# A Nanobody Against a Treponema SH3b Protein

A surface that mixes carboxylates with aromatic and aliphatic side chains poses a problem of compromise. Charged groups give up water reluctantly unless offered a polar partner, whereas nonpolar groups favor close, dry contact. Such a surface, spread over loops, strands and a little helix, was the site in this study of an SH3b domain-containing protein from Treponema. The sequence shown may represent one domain of it.

Target: MKYYIYITLLFFLSSFFLSCSKTKPISLELKNPDCMNPDIQWALINEPFVAYRSEGDFDSNITAHGRLGDVERIIGVLRTKDLVWYRFSKGWLDASSILVYDTELKAQTGSKYLLEKK

The binder was a 125-residue nanobody, with recognition loops CDR1, CDR2 and CDR3.

Starting design: QVQLQESGGGLVQAGGSLRLSCAASGRTIRHYLMGWFRQAPGKEREFVAAISSRGRSTKYVDSVKGRFTISRDNSKNTVYLEMNSLKPEDTAVYYCGATKAPDGFSPDEEKYGYWGQGTQVTVSS

The predicted pose of the binder on its target:
Amino acid sequence: MKYYIYITLLFFLSSFFLSCSKTKPISLELKNPDCMNPDIQWALINEPFVAYRSEGDFDSNITAHGRLGDVERIIGVLRTKDLVWYRFSKGWLDASSILVYDTELKAQTGSKYLLEKK
Amino acid sequence: QVQLQESGGGLVQAGGSLRLSCAASGRTIRHYLMGWFRQAPGKEREFVAAISSRGRSTKYVDSVKGRFTISRDNSKNTVYLEMNSLKPEDTAVYYCGATKAPDGFSPDEEKYGYWGQGTQVTVSS
Repeated sequence: MKYYIYITLLFFLSSFFLSCSKTKPISLELKNPDCMNPDIQWALINEPFVAYRSEGDFDSNITAHGRLGDVERIIGVLRTKDLVWYRFSKGWLDASSILVYDTELKAQTGSKYLLEKK
Repeated sequence: QVQLQESGGGLVQAGGSLRLSCAASGRTIRHYLMGWFRQAPGKEREFVAAISSRGRSTKYVDSVKGRFTISRDNSKNTVYLEMNSLKPEDTAVYYCGATKAPDGFSPDEEKYGYWGQGTQVTVSS
């Protein structure tokens, strides 16, 4: 149904306009949210295979797959008592599946290292 | 990176029991689906059992249902396979595997990113 896709996009766009300044929005749903940190972060997948999830929960639907060495921009964080989840355009991954870098170049350099060891 | 080491294999008479252990190091396995596979001489490796990361759900190949029990103890970073009523056809090298890309209970060995070296189980008639 195309109608549900349009509704989802509308809600997604409105969420973008709620963030601070010129950085991409971060959604913090379980804790007192901070204004968006202006520094952009990048994830390096550090597992042979991962499954992105529709929510920060291992029981939620799979939305995409990823592999060792993939570099993706982090666009959100969900912090719980025991586990941190990171949001990507493809879906959510848990913190234990990734390494976090403050620049894309550092993440890409880390990726090259991981893939050469394999 | 996760390193897996199986133990508890050996020689046992038909009808006997063994308990296999898969000790993990490097990282906690609490967020991995864990599986047991086996490979008999001259055969392809086959799925035996899997257990979800929280331990709430399990899956078994039909030939071992009711005889084998998979379990896990995340505080000890270890997965177990309790094998009862063993038959000569259970003779194989048993391998432990781990995955973070489960689509349900990933019986497909290609989904597993980490493997142990295996432990031999031999069931005499």

Residues are numbered sequentially along each chain, not by an antibody convention. All structures and outcomes came from computation, and none was measured experimentally. Each mutant was made from the running best and compared with it. The starting design filled that role at first, although it could not be placed on the target with confidence.

## 1. Lys111→Phe

With Lys111→Phe in its CDR3, the binder was predicted to be on par with the running best. The mutation exchanged a flexible cation for an aromatic ring. Neither version had a reliable binding geometry, so no contacts could be compared, and the starting design was retained.

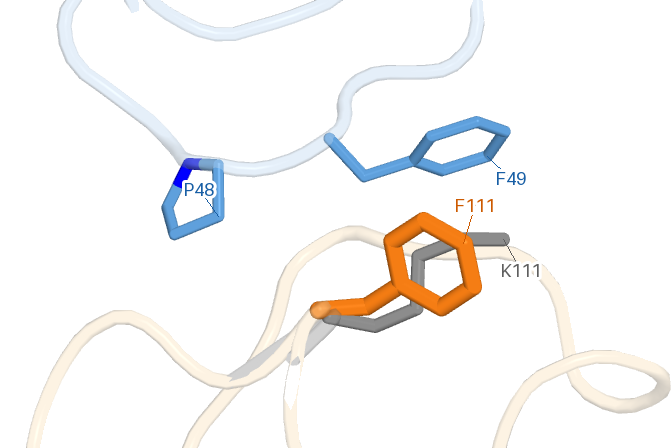
Lys111→Phe near target Pro48 and Phe49, with the old binder laid onto the new pose; in the close-ups the old side chain is gray, the new one orange and the target's residues blue. Only one of the repeated predictions is pictured each time, with dashes for its possible hydrogen bonds; the text counts only contacts that most of the models share.

## 2. Gly113→Thr

Swapping in Gly113→Thr gave a binder predicted to be weaker. A β-branched side chain restricts a backbone that glycine leaves free, which may have disturbed this end of CDR3. With placement uncertain before and after, that remained conjecture, and the mutation was dropped.

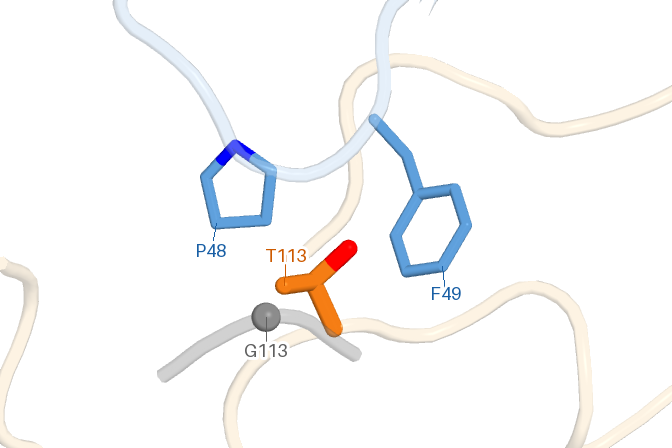
Gly113→Thr with target Pro48 and Phe49.

## 3. Arg27→Ile, Arg30→Gln and Tyr114→Phe

Under Arg27→Ile, Arg30→Gln and Tyr114→Phe, predicted affinity went down. The mutant lacked two positive charges in CDR1 and a hydroxyl in CDR3, all potential partners for carboxylates. No dependable complex showed which loss mattered, and none of the three mutations was kept.

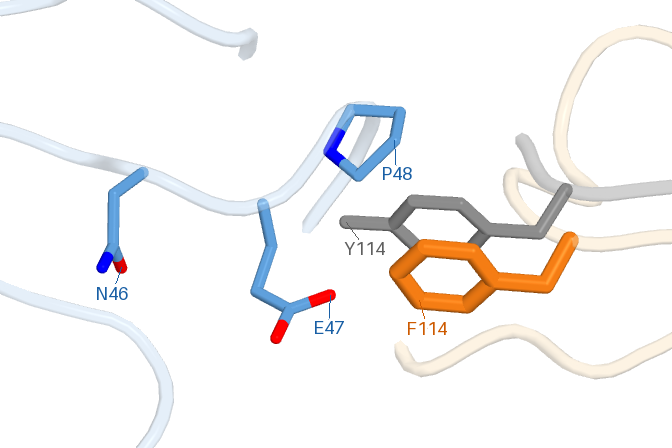
Tyr114→Phe with target Asn46, Glu47 and Pro48.

## 4. Tyr114→Ile

Tyr114→Ile alone made for a poorer predicted binder than the running best. Isoleucine preserved nonpolar bulk but offered neither a flat ring nor a hydroxyl. The pose was still unresolved, so the result suggested a role for tyrosine without revealing it. Tyr114 stayed.

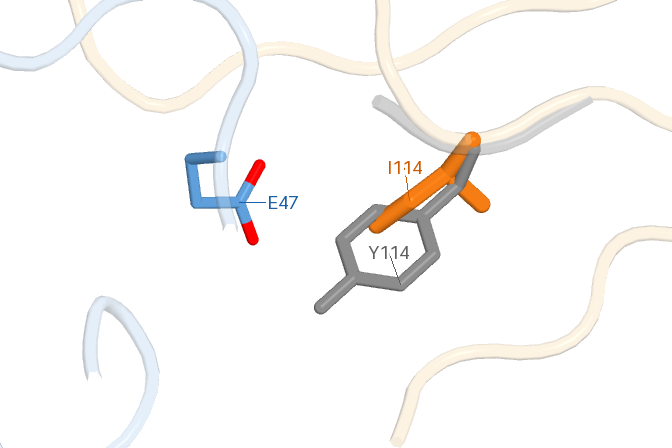
Tyr114→Ile beside target Glu47, with the old binder laid onto the new pose.

## 5. Tyr112→Asp

With Tyr112→Asp swapped in, the binder ended up weaker in the model. A large CDR3 ring had become a small carboxylate, which is costly to shield from water. There were again no trustworthy contacts to test an explanation against, and the starting design stood.

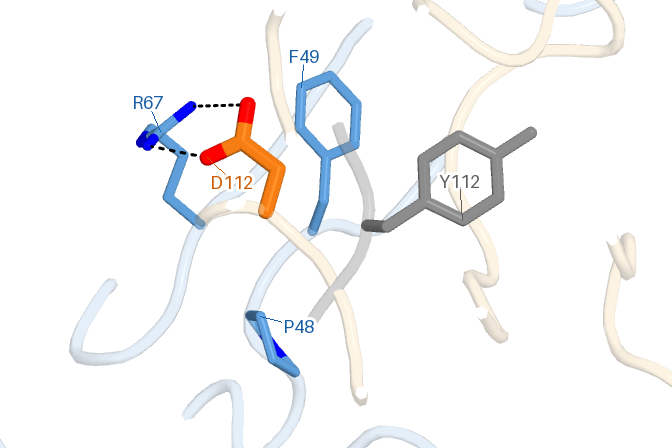
Tyr112→Asp near target Pro48, Phe49 and Arg67, with the old binder laid onto the new pose.

## 6. Pro102→Gly

Under Pro102→Gly, computed affinity went up. For the first time the binder could be placed with confidence, and Gly102 lay at the fringe of contact with target Arg53 and Ile62.

Such light contact seemed too little to explain the gain. Proline locks a backbone torsion and has no amide hydrogen, so its removal may have let CDR3 take a shape that fitted the site. This mutant became the running best.

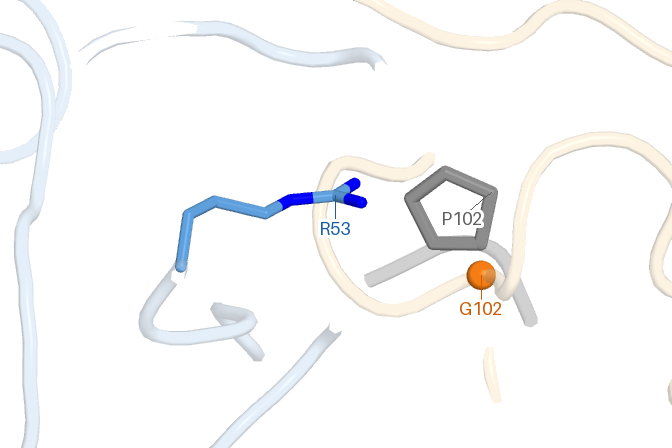
Pro102→Gly beside target Arg53.

## 7. Lys100→Tyr, Gly113→Leu and Tyr114→Leu

Carrying Lys100→Tyr, Gly113→Leu and Tyr114→Leu, the binder was predicted to be far poorer than the running best, and its placement became uncertain again.

In the parent, binder Lys100 had formed a salt bridge with target Asp94, hydrogen-bonded to Ser96 and Ser97, lain against Glu47 and paired its backbone with that of Ala51. Binder Tyr114 had hydrogen-bonded to target Glu47 and rested on Pro48, while Gly113 grazed the target's Pro48 and Phe49. Tyrosine could not supply the lysine's charge, nor leucine the tyrosine's hydroxyl. Either loss, or the added bulk at 113, could have been responsible, and all three mutations were discarded.

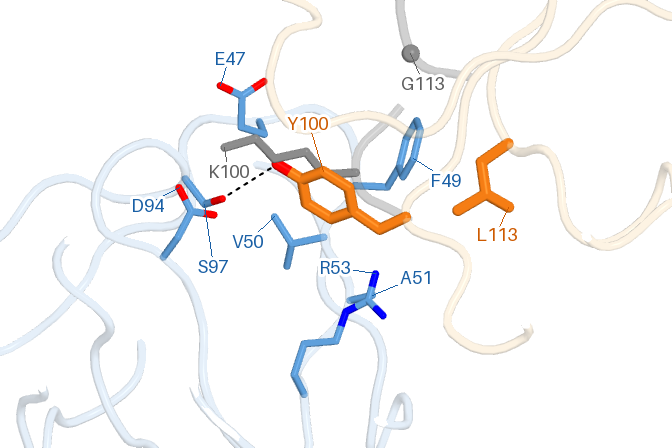
Lys100→Tyr and Gly113→Leu with target residues including Glu47, Phe49, Asp94 and Ser97.

## 8. Tyr112→Phe

Swapping in Tyr112→Phe yielded a stronger predicted binder. The tyrosine had made no consistent contact with the target, whereas phenylalanine brushed target Phe49. Elsewhere, the backbone of binder Gly102 gained a hydrogen bond to target Arg53, and binder Arg54 lost a salt bridge to target Asp59.

Removing the hydroxyl may have let the ring settle into nonpolar surroundings and adjust the loop, a reading consistent with the poor showing of aspartate here. Phe112 was carried forward.

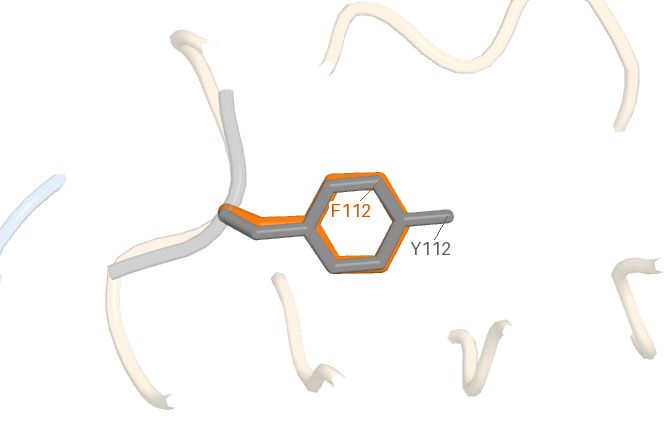
Tyr112→Phe, with no target residue close enough to be drawn.

## 9. Phe112→Lys

Under Phe112→Lys, predicted affinity fell steeply. The ring had only skimmed target Phe49, yet with lysine in its place the complex could no longer be modelled reliably. Charges of both signs had now fared badly at 112, suggesting that an uncharged ring helped organize CDR3 beyond its modest direct contact. Phe112 remained.

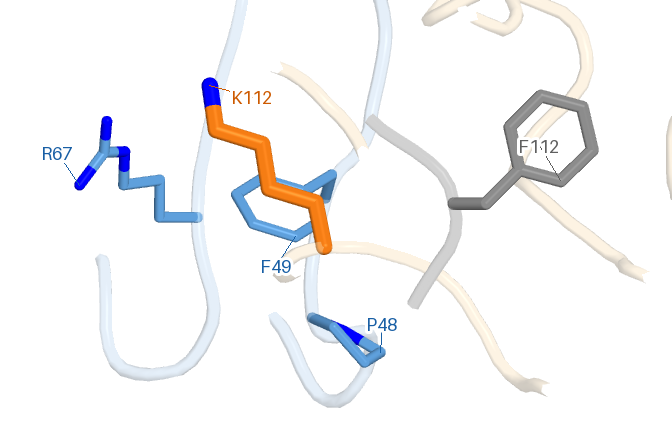
Phe112→Lys near target Pro48, Phe49 and Arg67, with the mutant laid onto the earlier design's pose.

## 10. Arg27→Lys, Ala101→Leu and Gly102→Arg

Arg27→Lys, Ala101→Leu and Gly102→Arg together gave a much poorer predicted binder, with no well-defined position on the target.

Binder Arg27 had formed a salt bridge with target Glu47 and a hydrogen bond to the backbone of Ser96, an arrangement suited to the broad guanidinium group. Binder Ala101 had nestled against target Phe49 and Val50, and the Gly102 backbone had bonded to target Arg53. Larger residues may have crowded this close approach, and Arg102 may also have met repulsion from that target arginine. The effects could not be separated, and the set was rejected.

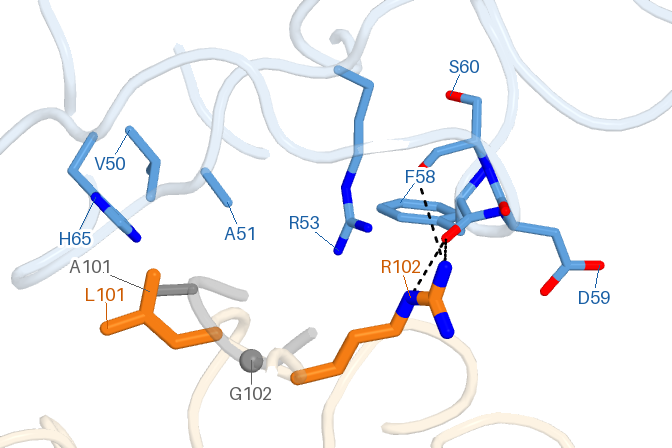
Ala101→Leu and Gly102→Arg with target residues including Val50, Ala51, Arg53 and Phe58.

## 11. Gly104→Ile

With Gly104→Ile swapped in, the binder came out stronger in the prediction. Neither residue made steady contact with the target, but the backbone of binder Lys100 gained a hydrogen bond to target Arg53. The benefit was presumably indirect, perhaps because isoleucine narrowed the conformations open to CDR3. Ile104 joined the running best.

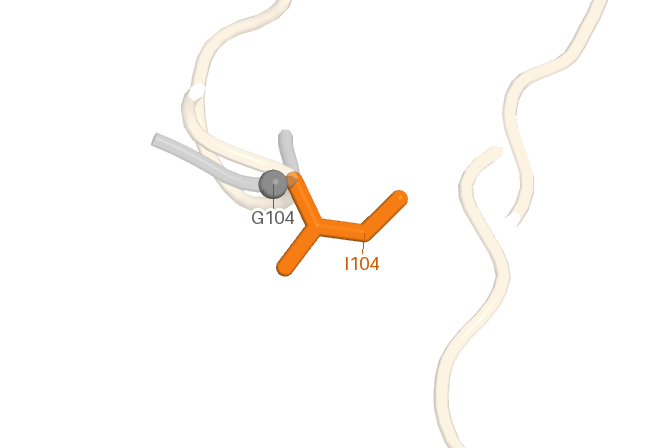
Gly104→Ile, with no target residue within drawing range.

## 12. Tyr32→Ala, Lys100→Arg and Tyr114→Phe

Under Tyr32→Ala, Lys100→Arg and Tyr114→Phe, computed affinity dropped sharply. Both binder tyrosines, Tyr32 in CDR1 and Tyr114 in CDR3, had hydrogen-bonded to target Glu47, with their side chains against Glu47 and Pro48 respectively. Neither replacement held on to the target, and binder Arg27 also lost its salt bridge to Glu47.

Binder Arg100 kept the lysine's links to target Asp94, Ser96, Arg53 and Phe58 and formed its own salt bridge to Glu47, but gave up Val50 and Ser97. Binder Arg30 newly paired with target Asp82, and binder Ser53 hydrogen-bonded to target Asp59. These gains did not compensate. Dismantling the network around Glu47 was a plausible cause, although no mutation was isolated, and the running best was unchanged.

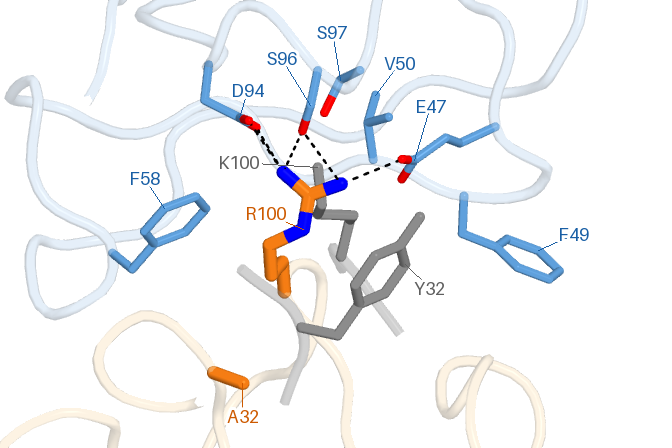
Lys100→Arg and Tyr32→Ala with target residues including Glu47, Phe58, Asp94 and Ser96.

## 13. Lys111→Leu

Lys111→Leu left the binder likely on par with the running best in predicted strength. Both side chains made only glancing contact with target Phe49 and His65, and the loss of the bond between the binder's Lys100 backbone and target Arg53 carried no evident net cost. As with phenylalanine earlier, the charge at 111 appeared dispensable. The mutant was not adopted.

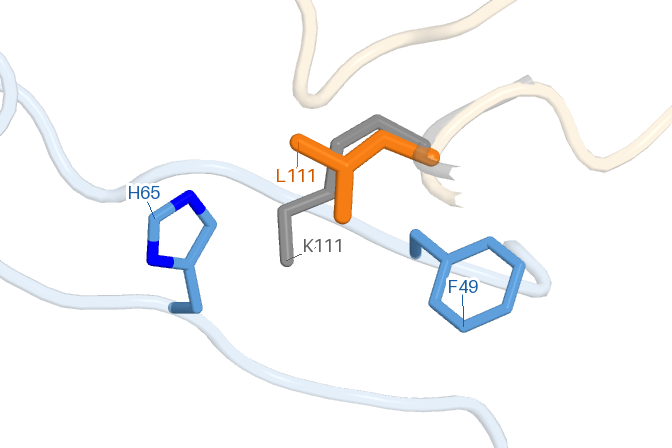
Lys111→Leu with target Phe49 and His65.

## 14. Arg54→Ser, Glu110→His and Lys111→Leu

Swapping in Arg54→Ser, Glu110→His and Lys111→Leu produced a binder predicted to be stronger. In CDR2, Arg54 had formed a salt bridge with target Asp82, whereas Ser54 hydrogen-bonded to target Asp59. Binder positions 110 and 111 stayed marginal, both near target Phe49 and the latter also near His65. The backbone of binder Lys100 switched partners from target Arg53 to the backbone of Ala51.

An exposed salt bridge can be worth little, and a short serine loses less freedom on binding than arginine does. Since Leu111 alone had been neutral, the gain probably involved the other mutations or their combination. All three were carried forward.

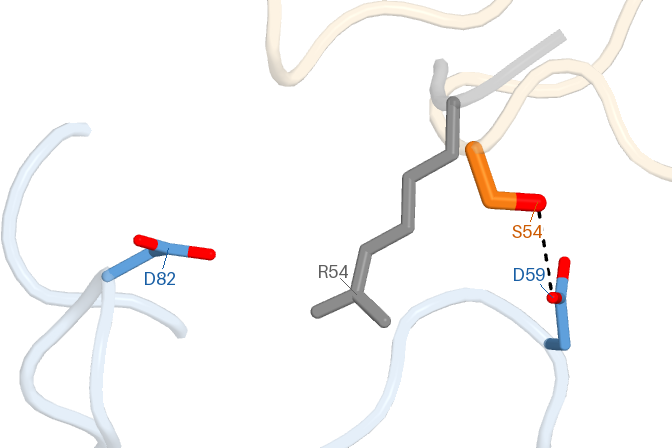
Arg54→Ser with target Asp59 and Asp82.

## 15. Ala101→Ser, Asp103→Pro and Leu111→Ile

Under Ala101→Ser, Asp103→Pro and Leu111→Ile, modelled affinity went down markedly. Binder Ser101 retained contact with target Phe49 and Val50 and added a hydrogen bond to His65. Binder Pro103 lay against target Ile62 as aspartate had, while Ile111 still brushed target Phe49 but no longer His65. The Gly102 backbone lost its bond to target Arg53.

These small changes did not readily explain so large a decline. Proline may have distorted the neighboring backbone, or the serine hydroxyl may have been costly to bury. None of the mutations was retained.

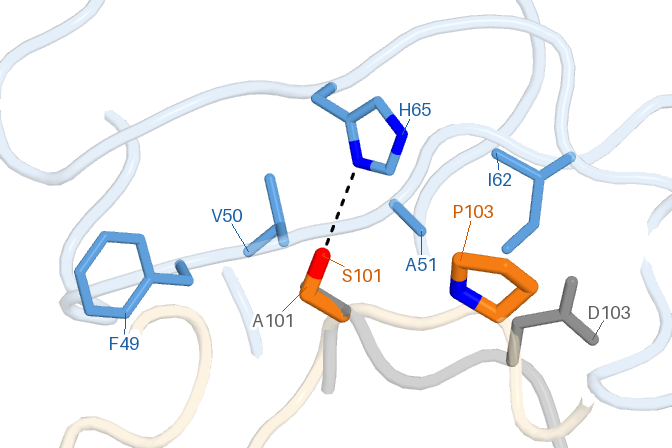
Ala101→Ser and Asp103→Pro with target Phe49, Val50, Ala51, Ile62 and His65.

## 16. Pro107→Val

With Pro107→Val, the binder was predicted to perform about as well as the running best. Neither CDR3 residue engaged the target consistently, and the binder's Lys100 backbone merely switched from target Ala51 back to Arg53. Removing a proline evidently offered no general benefit, and Pro107 was left in place.

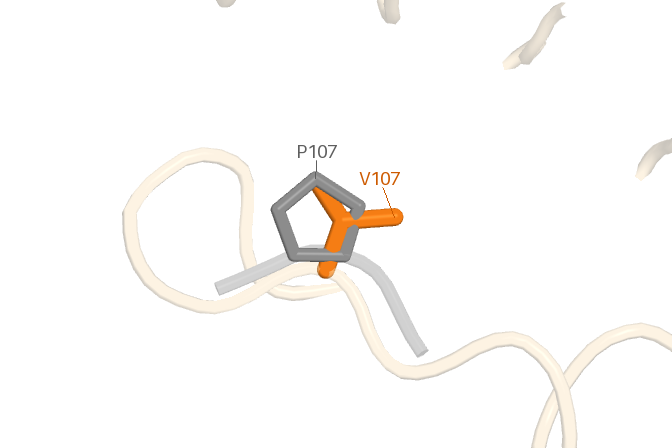
Pro107→Val, with no target residue near enough to be shown.

## 17. Leu33→Phe, Phe105→Tyr and His110→Glu

With Leu33→Phe, Phe105→Tyr and His110→Glu swapped in, the binder ended up stronger by prediction. Positions 33 in CDR1 and 105 in CDR3 had no lasting target contact before or after, and the restored Glu110 grazed target Phe49 as histidine had.

Binder Leu111, however, now sat firmly against Phe49. Binder Lys100 exchanged its backbone bond with target Ala51 for one with Arg53 and lost its bond to Ser97. Repacking within the binder may have improved the fit, but no single mutation could be credited. All three were kept.

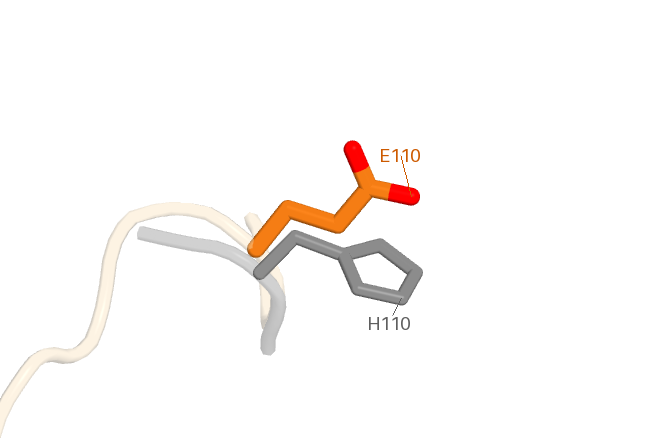
His110→Glu, with no target residue close enough to appear.

## What the predictions favored

Mutant 17 was the best design overall, with a confidently modelled interface and far stronger predicted binding than the start. Its net mutations were Leu33→Phe, Arg54→Ser, Pro102→Gly, Gly104→Ile, Phe105→Tyr, Lys111→Leu and Tyr112→Phe.

Final design: QVQLQESGGGLVQAGGSLRLSCAASGRTIRHYFMGWFRQAPGKEREFVAAISSSGRSTKYVDSVKGRFTISRDNSKNTVYLEMNSLKPEDTAVYYCGATKAGDIYSPDEELFGYWGQGTQVTVSS

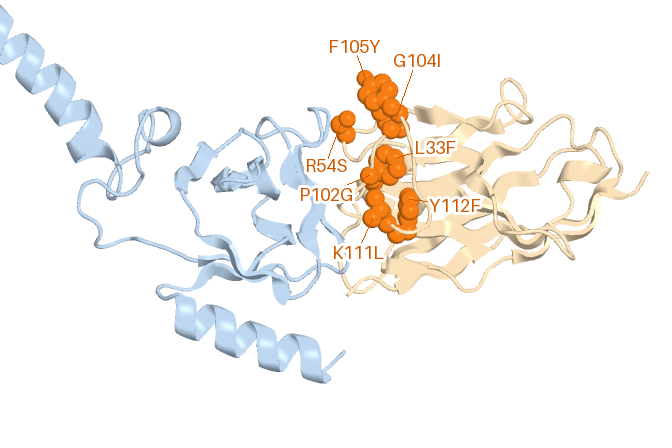
The whole final complex, with the target pale blue, the binder pale orange and side chains that differ from the start as orange spheres.

The predictions favored cations and hydrogen-bond donors opposite the target's carboxylates. Binder Lys100 engaged target Asp94 and Ser96, while binder Arg27, Tyr32 and Tyr114 converged on target Glu47. At the edges, binder Arg30 paired with target Asp82, binder Arg56 with target Asp57 and Asp59, and binder Ser54 offered its hydroxyl to that same Asp59.

Between these polar anchors, the models favored a close approach by small residues. Binder Ala101 fitted against target Phe49, Val50 and Ala51, and Gly102 presented its backbone to target Arg53. Binder Asp103 covered target Ile62, Leu111 met target Phe49, and His31 lay against target Phe58 and Leu83. Phe112 and Ile104 each helped when introduced alone, apparently by shaping CDR3.

The predictions argued most directly against proline at binder position 102, a charge at 112, threonine at 113 and isoleucine in place of Tyr114. With less certainty, because the mutations came in groups, they also disfavored replacing Lys100, enlarging 101 or 102, placing proline at 103 and removing the donors around target Glu47.